# Reading a nanobody interface, mutation by mutation

The target is a barstar (barnase inhibitor) domain-containing protein from Cytophagales, and the sequence shown may be one domain of it. The binder is a 117-residue nanobody.

Target sequence: MEQFRKDLFFKEYGYHISLQPISTHEKLFLEDFFRNQYGMNSNNSLFKDLVDRLFNKRKYGGINTSAELEAVLKDLALLKDTEVFVIWNYPNEIDKFALAYLLQYWEDIWFSVSDEAIGMFFPMKSRMIVITHYDVVYY

Starting nanobody: QVQLQESGGGLVQPGGSLRLSCAASGSTSSIKDMGWYRQAPGKQRELVAAIITVRLTIYADSVKGRFTISRDNAKNTVYLQMNSLKPEDTAVYYCTATDADDGEDYWGQGTQVTVSS

Predicted structure:
Amino acid sequence: MEQFRKDLFFKEYGYHISLQPISTHEKLFLEDFFRNQYGMNSNNSLFKDLVDRLFNKRKYGGINTSAELEAVLKDLALLKDTEVFVIWNYPNEIDKFALAYLLQYWEDIWFSVSDEAIGMFFPMKSRMIVITHYDVVYY
Amino acid sequence: QVQLQESGGGLVQPGGSLRLSCAASGSTSSIKDMGWYRQAPGKQRELVAAIITVRLTIYADSVKGRFTISRDNAKNTVYLQMNSLKPEDTAVYYCTATDADDGEDYWGQGTQVTVSS
């Protein structure tokens, strides 16, 4: 995640955001997966390529609160994963969270900004989704 | 600490098959991923295959379609099924494991695979 998000989190809570370490093999897997599945390179726009490769979408009433995100993930059958990779910007802006931790702090790490979309990769389900600023999820 | 023990290496003719096994012992409860690397004489060690869960796998391009990695989590054992072996697969094969709690990588002693007519 970008440094300004980490700084805002620390300002709010007085402790640093807890990210899980990404192993060498997890990093290699993600690089191979994005290259082979979506044709993604270090300099390409992540979400244009992902949106073109994700055939399904759903519109939700909102994805700004922890409860709203939880409802989305429940609807997509993604709550059983214990870990999630959040892709803010490929390849340099990927963070790993415990899923419960992401849900707890969602409002503090994702703000509604009109020109942002993020990817989420759920390793146990091997599922990639894109969450847009329009409350549409591509999957 | 984690100890890794490889087995199953040996001499095989081109086109043949071998199955490597690697058992982890010791403090294994937090092992996140396991994998295989190989090193031929005069070359750098290279990834062959890794398995993060029973479903998340990676392979070197040179072995895709010929090698299959699998894992038995109950036994903390990773396997590498090597089919259609070529002389270029000749190397020492090393098992690895990564511990999620301390982020440490563990390596086995290696097992020699030789593909020669």
């Amino acid at each position: 995640m970008e440094q300004f998000r980490k700084d805002l989190f620390f300002k709010e809570y007085g402790y640093h955001i807890s990210l899980q370490p990404i192993s060498t093999h997890e990093k290699l897997f993600l690089e191979d997966f994005f290259r082979n599945q979506y044709g993604m390179n270090s300099n390409n726009s992540l979400f244009k390529d992902l949106v073109d490769r994700l055939f399904n979408k759903r519109k939700y009433g909102g994805i700004n609160t922890s409860a709203e995100l939880e409802a989305v993930l429940k609807d997509l059958a993604l709550l059983k994963d214990t870990e999630v990779f959040v892709i803010w910007n490929y390849p340099n802006e990927i963070d790993k969270f415990a899923l419960a931790y992401l849900l707890q702090y969602w409002e503090d790490i994702w703000f509604s900004v009109s020109d942002e979309a993020i990817g989420m990769f759920f390793p146990m389900k091997s599922r990639m989704i894109v969450i847009t600023h329009y409350d549409v999820v591509y999957y | 600490q984690v100890q890794l023990q490889e087995s199953g290496g040996g001499l095989v003719q081109p086109g043949g098959s071998l199955r490597l096994s690697c058992a982890a012992s010791g403090s294994t409860s937090s092992i996140k991923d396991m994998g295989w690397y190989r090193q031929a004489p005069g070359k750098q060690r290279e990834l062959v295959a890794a398995i993060i869960t029973v479903r998340l796998t990676i392979y070197a391009d040179s072995v895709k379609g010929r090698f299959t990695i699998s894992r038995d989590n109950a036994k903390n054992t990773v396997y590498l099924q090597m089919n259609s072996l070529k002389p270029e697969d000749t190397a020492v094969y090393y098992c690895t494991a990564t511990d999620a709690d301390d982020g440490e990588d563990y390596w086995g002693q290696g097992t020699q695979v030789t593909v020669s007519s």

The site centres on a target helix bearing His25, Glu26, Leu28, Phe29 and Asp32. Nearby lie strand residues Glu83, Phe85 and Phe121 and loop residues Ser23, Pro123 and Met124. Numbering runs sequentially along each chain and follows no antibody scheme.

All structures and binding outcomes here are computed, and none has been tested by experiment.

## 1. Arg55Gly/Leu56Asp

Relative to the starting design, would Arg55Gly/Leu56Asp be expected to raise or lower binding?

Result: Lower it, most likely. In CDR2, Leu56 rests against target Phe29, Phe121 and Pro123, while Arg55 grazes target Met124 and Lys125. The variant cannot be placed reliably. A charge in that hydrophobic patch is a plausible cause, though the glycine may contribute.

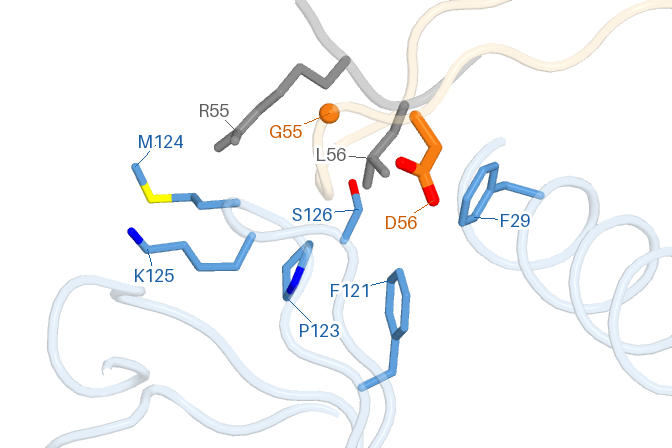
Arg55Gly/Leu56Asp laid onto the earlier pose near target Phe29, Phe121 and Pro123, with old side chains gray, new ones orange and target residues blue. Only one of the repeated predictions is pictured each time, with dashes for its possible hydrogen bonds; the description keeps to bonds found in a majority of the models.

## 2. Lys32His/Leu56Phe

How would you characterise the impact of Lys32His/Leu56Phe on the bound state?

Result: It is predicted to be destabilised. Lys32 in CDR1 forms a salt bridge with target Glu83, which a mostly neutral histidine would struggle to keep. Phenylalanine may also be too bulky for Leu56's place. The variant's binding position is uncertain, so both ideas are inferences.

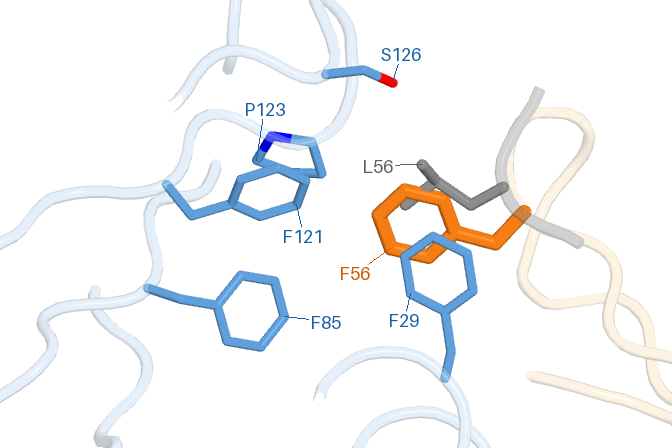
Leu56Phe beside target Phe29, Phe121 and Pro123.

## 3. Arg55Lys/Thr57Pro

Could Arg55Lys/Thr57Pro cost the binder some of its grip?

Result: Yes, the predicted grip loosens greatly. Both original CDR2 residues only brush the target, so lost contacts hardly explain why no dependable complex emerges. Proline restricts the backbone and may distort CDR2.

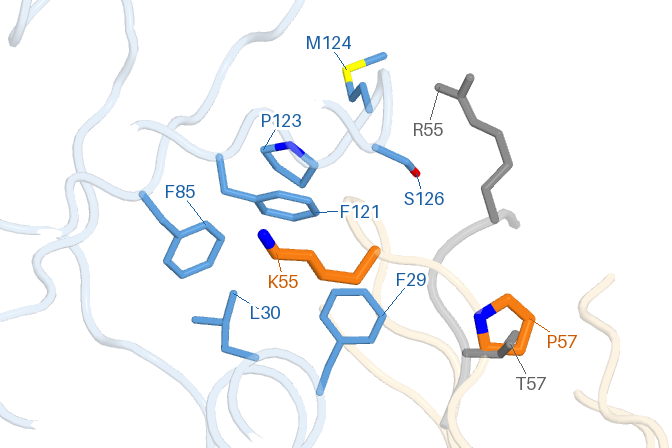
Arg55Lys/Thr57Pro laid onto the earlier pose near target Phe29, Pro123 and Met124.

## 4. Thr53Tyr/Asp102Thr

Which should bind more strongly, Thr53Tyr/Asp102Thr or the starting design?

Result: The variant is predicted to be stronger, and both mutations are carried forward. Neither original residue has a steady contact. Now Tyr53 in CDR2 hydrogen-bonds to target Glu26 and Glu83 and lies against Glu26, Phe85, Pro123 and Met124, a mixed surface suited to a ring with a polar tip. Thr102 in CDR3 just reaches target Pro21. The contacts point to the tyrosine, but this pairing cannot isolate it.

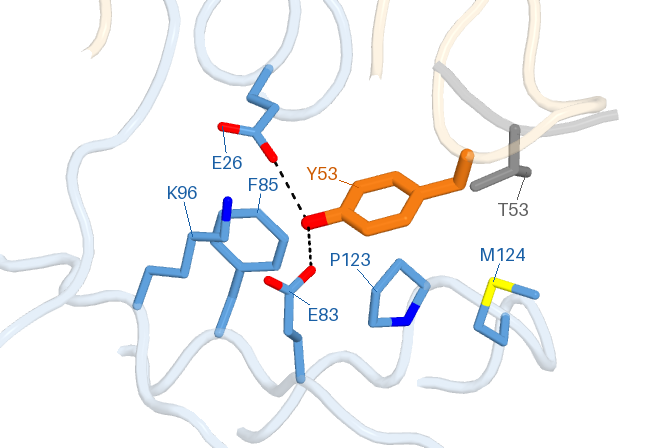
Thr53Tyr among target Glu26, Glu83, Phe85, Pro123 and Met124.

## 5. Ile52Val

What is the expected binding outcome of Ile52Val?

Result: Probably much diminished binding. Ile52 in CDR2 nestles against His25, Glu26 and Phe29 on the target helix. Valine is only one carbon smaller, yet the variant finds no convincing placement, suggesting that this space must be closely filled.

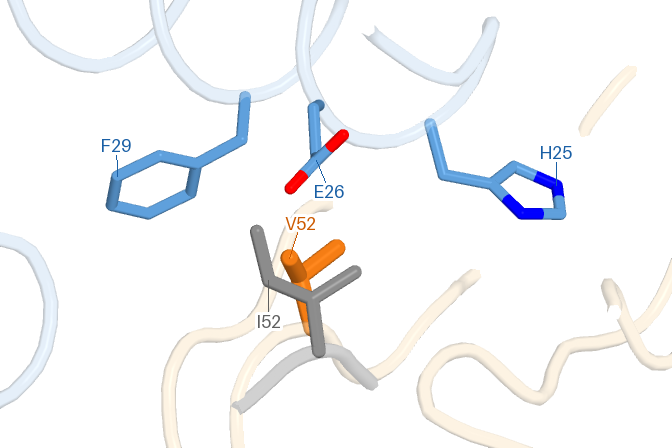
Ile52Val against target His25, Glu26 and Phe29.

## 6. Ile58Glu/Thr102Phe

Relative to the best design so far, would Ile58Glu/Thr102Phe be expected to raise or lower binding?

Result: Lower it sharply, most likely. Ile58 in CDR2 covers target His25, Leu28 and Phe29. Glutamate would bring a charge to that largely nonpolar surface, close to the target's acidic Asp32. The new complex is too uncertain to confirm this, and the bulkier CDR3 residue may matter too.

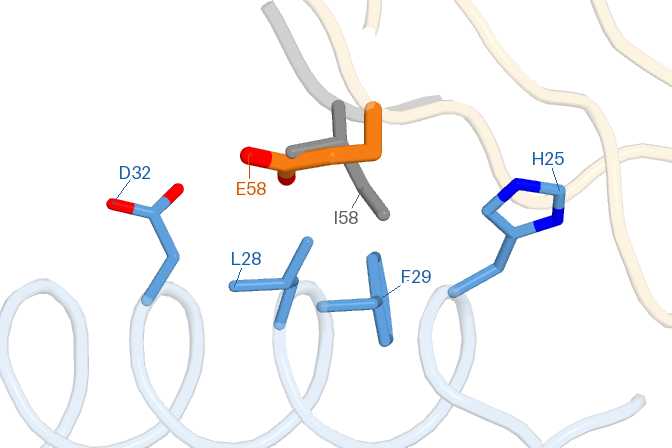
Ile58Glu near target His25, Leu28, Phe29 and Asp32.

## 7. Tyr53Asn/Leu56Phe

What does Tyr53Asn/Leu56Phe do to the bound state?

Result: The modelled bound state is strongly destabilised, with no trustworthy geometry. Asparagine is probably too short to reproduce tyrosine's hydrogen bonds and packing. Meanwhile, phenylalanine replaces a leucine fitted against target Phe29 and Pro123, so either mutation could be responsible.

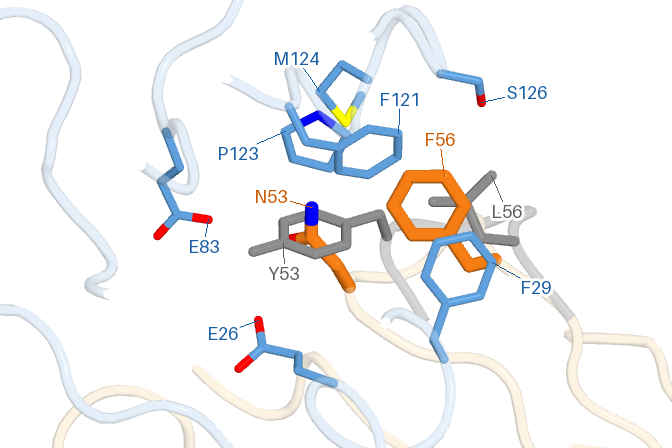
Tyr53Asn/Leu56Phe laid onto the earlier pose near target Glu26, Phe29, Glu83 and Pro123.

## 8. Lys32Ser/Asp101Tyr

Could Lys32Ser/Asp101Tyr cost the binder some of its hold?

Result: Yes, the hold is expected to loosen. Serine cannot keep Lys32's salt bridge to target Glu83, whereas Asp101 in CDR3 has only a glancing contact with target Pro21 to lose. Both variants replacing Lys32 fare worse, hinting that its charge helps, but each carries a second mutation and neither docks reliably.

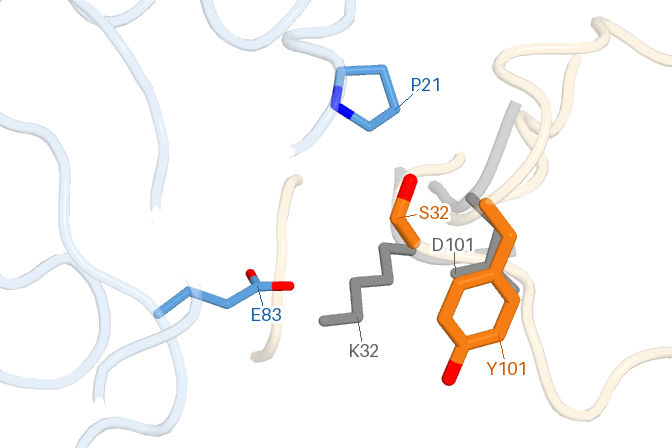
Lys32Ser/Asp101Tyr with target Pro21 and Glu83.

## 9. Tyr53Leu

Rank Tyr53Leu against the best design so far: which should bind more strongly?

Result: The best design so far, by a wide predicted margin. Leucine has no hydroxyl for target Glu26 and Glu83 and no flat ring to lay against Phe85 and Pro123. The variant's placement is unresolved, but this single mutation shows that Tyr53 matters and suggests that hydrophobicity alone is insufficient.

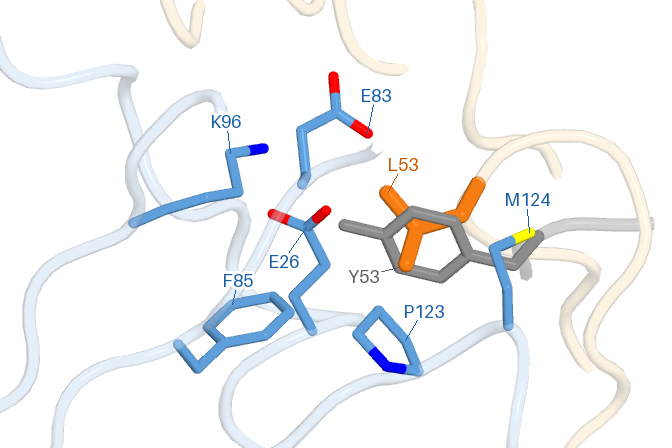
Tyr53Leu among target Glu26, Glu83, Phe85 and Pro123.

## 10. Asp33Thr/Thr102Ile

What binding outcome would you expect from Asp33Thr/Thr102Ile?

Result: Binding is predicted to fall steeply, and no clear complex emerges. Asp33 in CDR1 hydrogen-bonds to target Ser23 and leans on His25, an arrangement that branched, neutral threonine may not reproduce. Thr102 only skims target Pro21, although its replacement could share the blame.

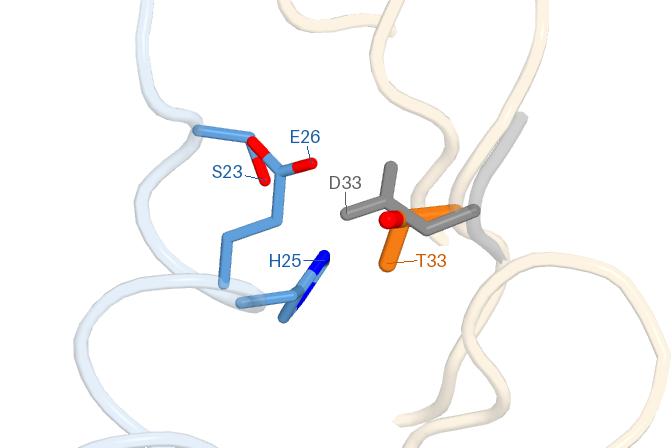
Asp33Thr laid onto the earlier pose near target Ser23, His25 and Glu26.

## 11. Ala50Ile/Thr57Asn

Would Ala50Ile/Thr57Asn be expected to raise or lower binding?

Result: Lower it, most likely. In CDR2, residue 50 still sits against target His25, and residue 57 still grazes target Phe29. Elsewhere, however, the binder's Tyr53 loses its packing against target Glu26 and Phe85. Perhaps the larger isoleucine nudges the loop out of position.

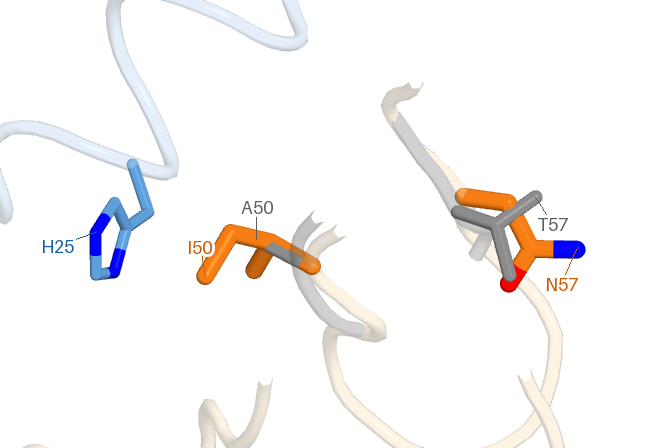
Ala50Ile/Thr57Asn with target His25.

## 12. Ile58Gly

How would you characterise the impact of Ile58Gly on the bound state?

Result: It is predicted to be greatly stabilised, and Gly58 is carried forward. Isoleucine's packing against target His25, Leu28 and Phe29 gives way to faint contacts with Leu28, Phe29 and Asp32.

The gains lie elsewhere. The backbone of binder Gly35 now hydrogen-bonds to target His25, framework Tyr37 leaves that histidine to hydrogen-bond with target Thr24, and framework Leu47 also meets Thr24. Binder Tyr53 gives up its hydrogen bond to target Glu26. Removing the side chain seems to let the helix settle differently against the nanobody, so a residue with good contacts can still be in the way.

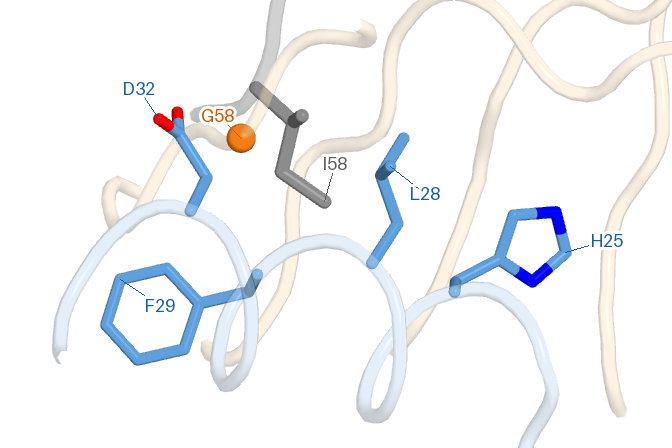
Ile58Gly near target His25, Leu28, Phe29 and Asp32.

## 13. Val54Gln/Thr98Ala

Could Val54Gln/Thr98Ala cost the binder some of its grip?

Result: No, the predicted grip tightens, and both mutations are kept. Residue 54 in CDR2 has no steady contact before or after. In CDR3, Thr98 presses on target Ser23 and hydrogen-bonds to His25, whereas alanine scarcely reaches either. These local changes do not explain the gain, which may come from a new hydrogen bond between binder Arg55 and the backbone of target Pro123.

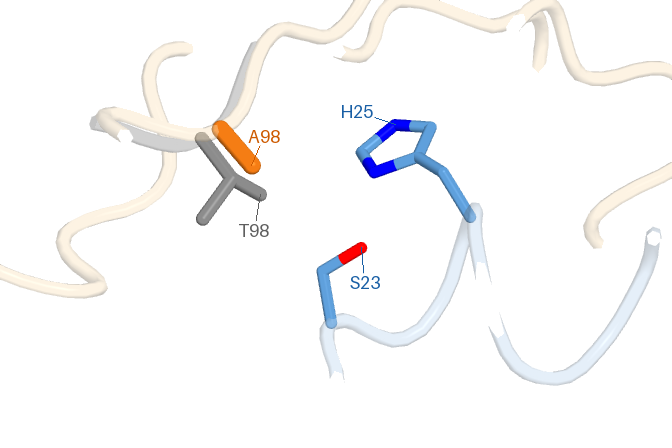
Thr98Ala beside target Ser23 and His25.

## 14. Ile52Thr

Which should bind more strongly, Ile52Thr or the best design so far?

Result: The best design so far is predicted to be far stronger. Threonine offers a smaller, more polar side chain to target His25, Glu26 and Phe29, and the variant has no well-defined position. Since nonpolar valine also fares badly, lost volume is the simplest shared explanation.

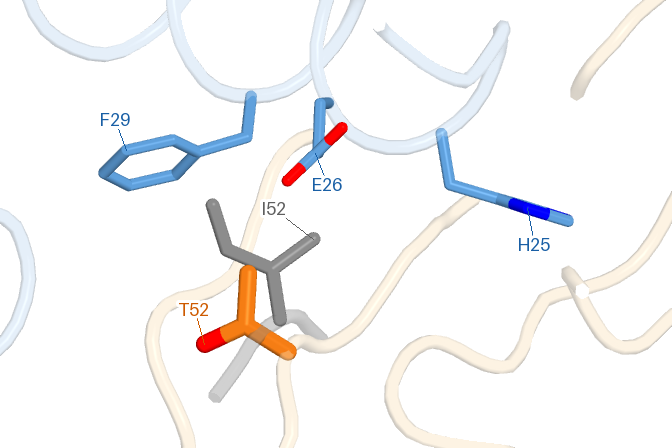
Ile52Thr against target His25, Glu26 and Phe29.

## 15. Tyr59Phe/Thr96Phe

What is the expected binding outcome of Tyr59Phe/Thr96Phe?

Result: Probably much weaker binding. In CDR3, residue 96 trades a hydrogen bond to target His25 for packing. In CDR2, residue 59 loses its backbone hydrogen bond to target Asp32. Binder Asp33 switches its hydrogen bond from target Ser23 to His25, and binder Leu47 moves from target Thr24 to Phe29. Removing a hydroxyl should not directly break a backbone bond, so bulk at position 96 may be displacing the helix.

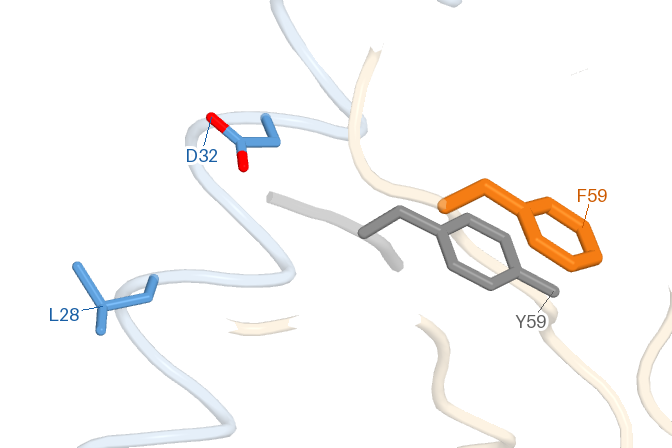
Tyr59Phe near target Leu28 and Asp32.

## 16. Thr57Met

Relative to the best design so far, would Thr57Met be expected to raise or lower binding?

Result: Neither; predicted binding stays about the same, and Thr57 is retained. Both side chains only brush target Phe29 and Asp32, so methionine's extra length apparently finds nothing useful to cover.

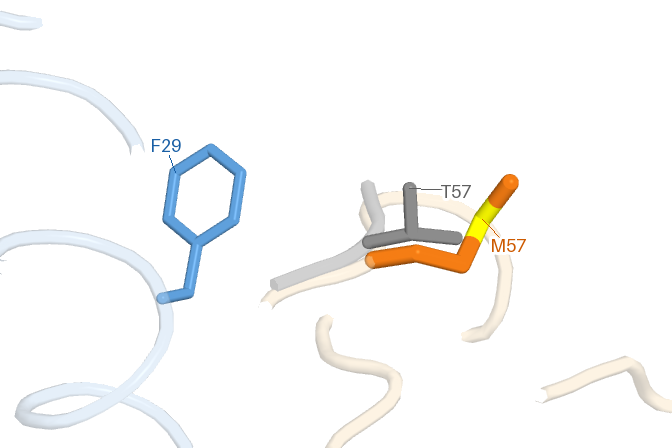
Thr57Met near target Phe29.

## 17. Tyr53Asn/Thr57Val

How does Tyr53Asn/Thr57Val affect the bound state?

Result: The computed bound state is heavily destabilised. Tyr53 hydrogen-bonds to target Glu83 and lies against Phe85, Pro123 and Met124, whereas asparagine makes only slight contact with Glu83 and Pro123. Residue 57 keeps its marginal contacts. Together with Tyr53Leu, this makes losing the tyrosine the likelier cause.

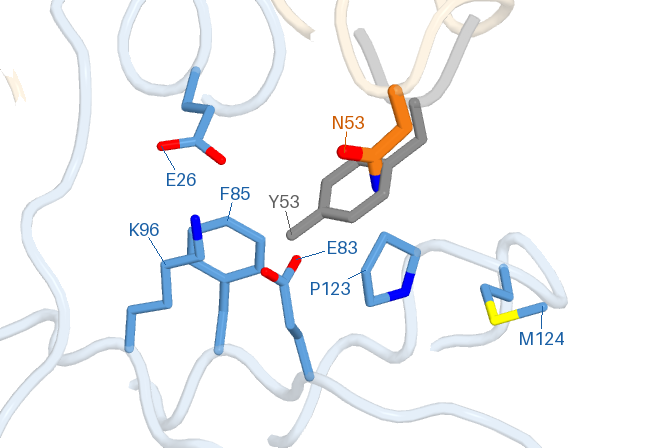
Tyr53Asn among target Glu83, Phe85, Pro123 and Met124.

## 18. Leu56Phe/Gly58Asp

Could Leu56Phe/Gly58Asp cost the binder some of its hold?

Result: Yes, the predicted hold loosens greatly, leaving no reliable complex. Phenylalanine may crowd Leu56's niche among target Phe29, Phe121 and Pro123. Aspartate would refill the space that glycine opens and, like glutamate earlier, put a negative charge near target Asp32. The two effects cannot be separated.

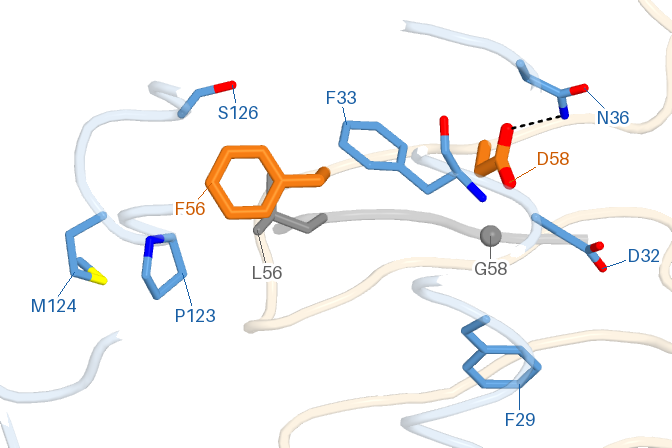
Leu56Phe/Gly58Asp near target Phe29, Asp32 and Pro123.

## The resulting design

The best design overall is variant 13, carrying Thr53Tyr/Val54Gln/Ile58Gly/Thr98Ala/Asp102Thr. It is predicted to bind far better than the start, with a confidently modelled interface.

Final nanobody: QVQLQESGGGLVQPGGSLRLSCAASGSTSSIKDMGWYRQAPGKQRELVAAIIYQRLTGYADSVKGRFTISRDNAKNTVYLQMNSLKPEDTAVYYCTAADADTGEDYWGQGTQVTVSS

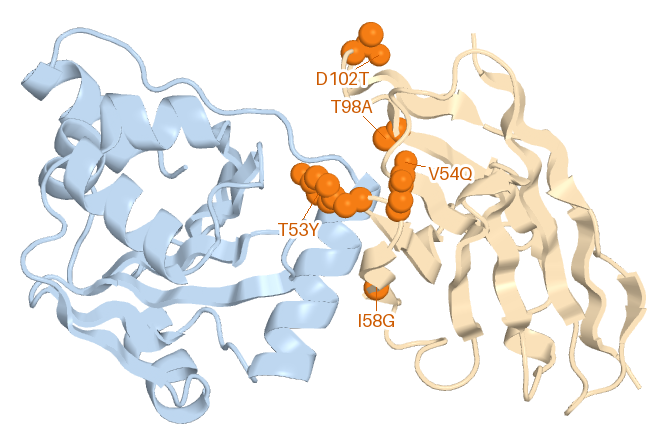
The whole final complex, with the target pale blue, the binder pale orange and side chains that differ from the start as orange spheres.

## What this target wants from a binder

The predictions favor an interface led by CDR2. Single mutations give the firmest evidence: isoleucine at 52 to fill the space against target His25, Glu26 and Phe29; tyrosine at 53 to hydrogen-bond with target Glu83 while covering Phe85, Pro123 and Met124; and glycine at 58, apparently to leave room for the helix. Paired mutations also support leucine at 56, against target Phe29, Phe121 and Pro123.

Around this core, binder Leu47 and Ala50 rest on the helix, and polar contacts complete the modelled interface. Binder Asp33 and Thr96 hydrogen-bond to target Ser23 and His25 respectively, and binder Arg55 to target Ser126 and the backbone of Pro123 and Met124. The backbone of binder Tyr59 bonds to target Asp32, while framework Asp61 and Lys64 form salt bridges with target Arg35 and Asp32.

The predictions disfavor shrinking binder residue 52 or removing the ring at 53. Less certainly, because the mutations come in pairs, they disfavor acids at 56 or 58, extra bulk at 50, 56 or 96, proline at 57, and replacing Lys32 or Asp33.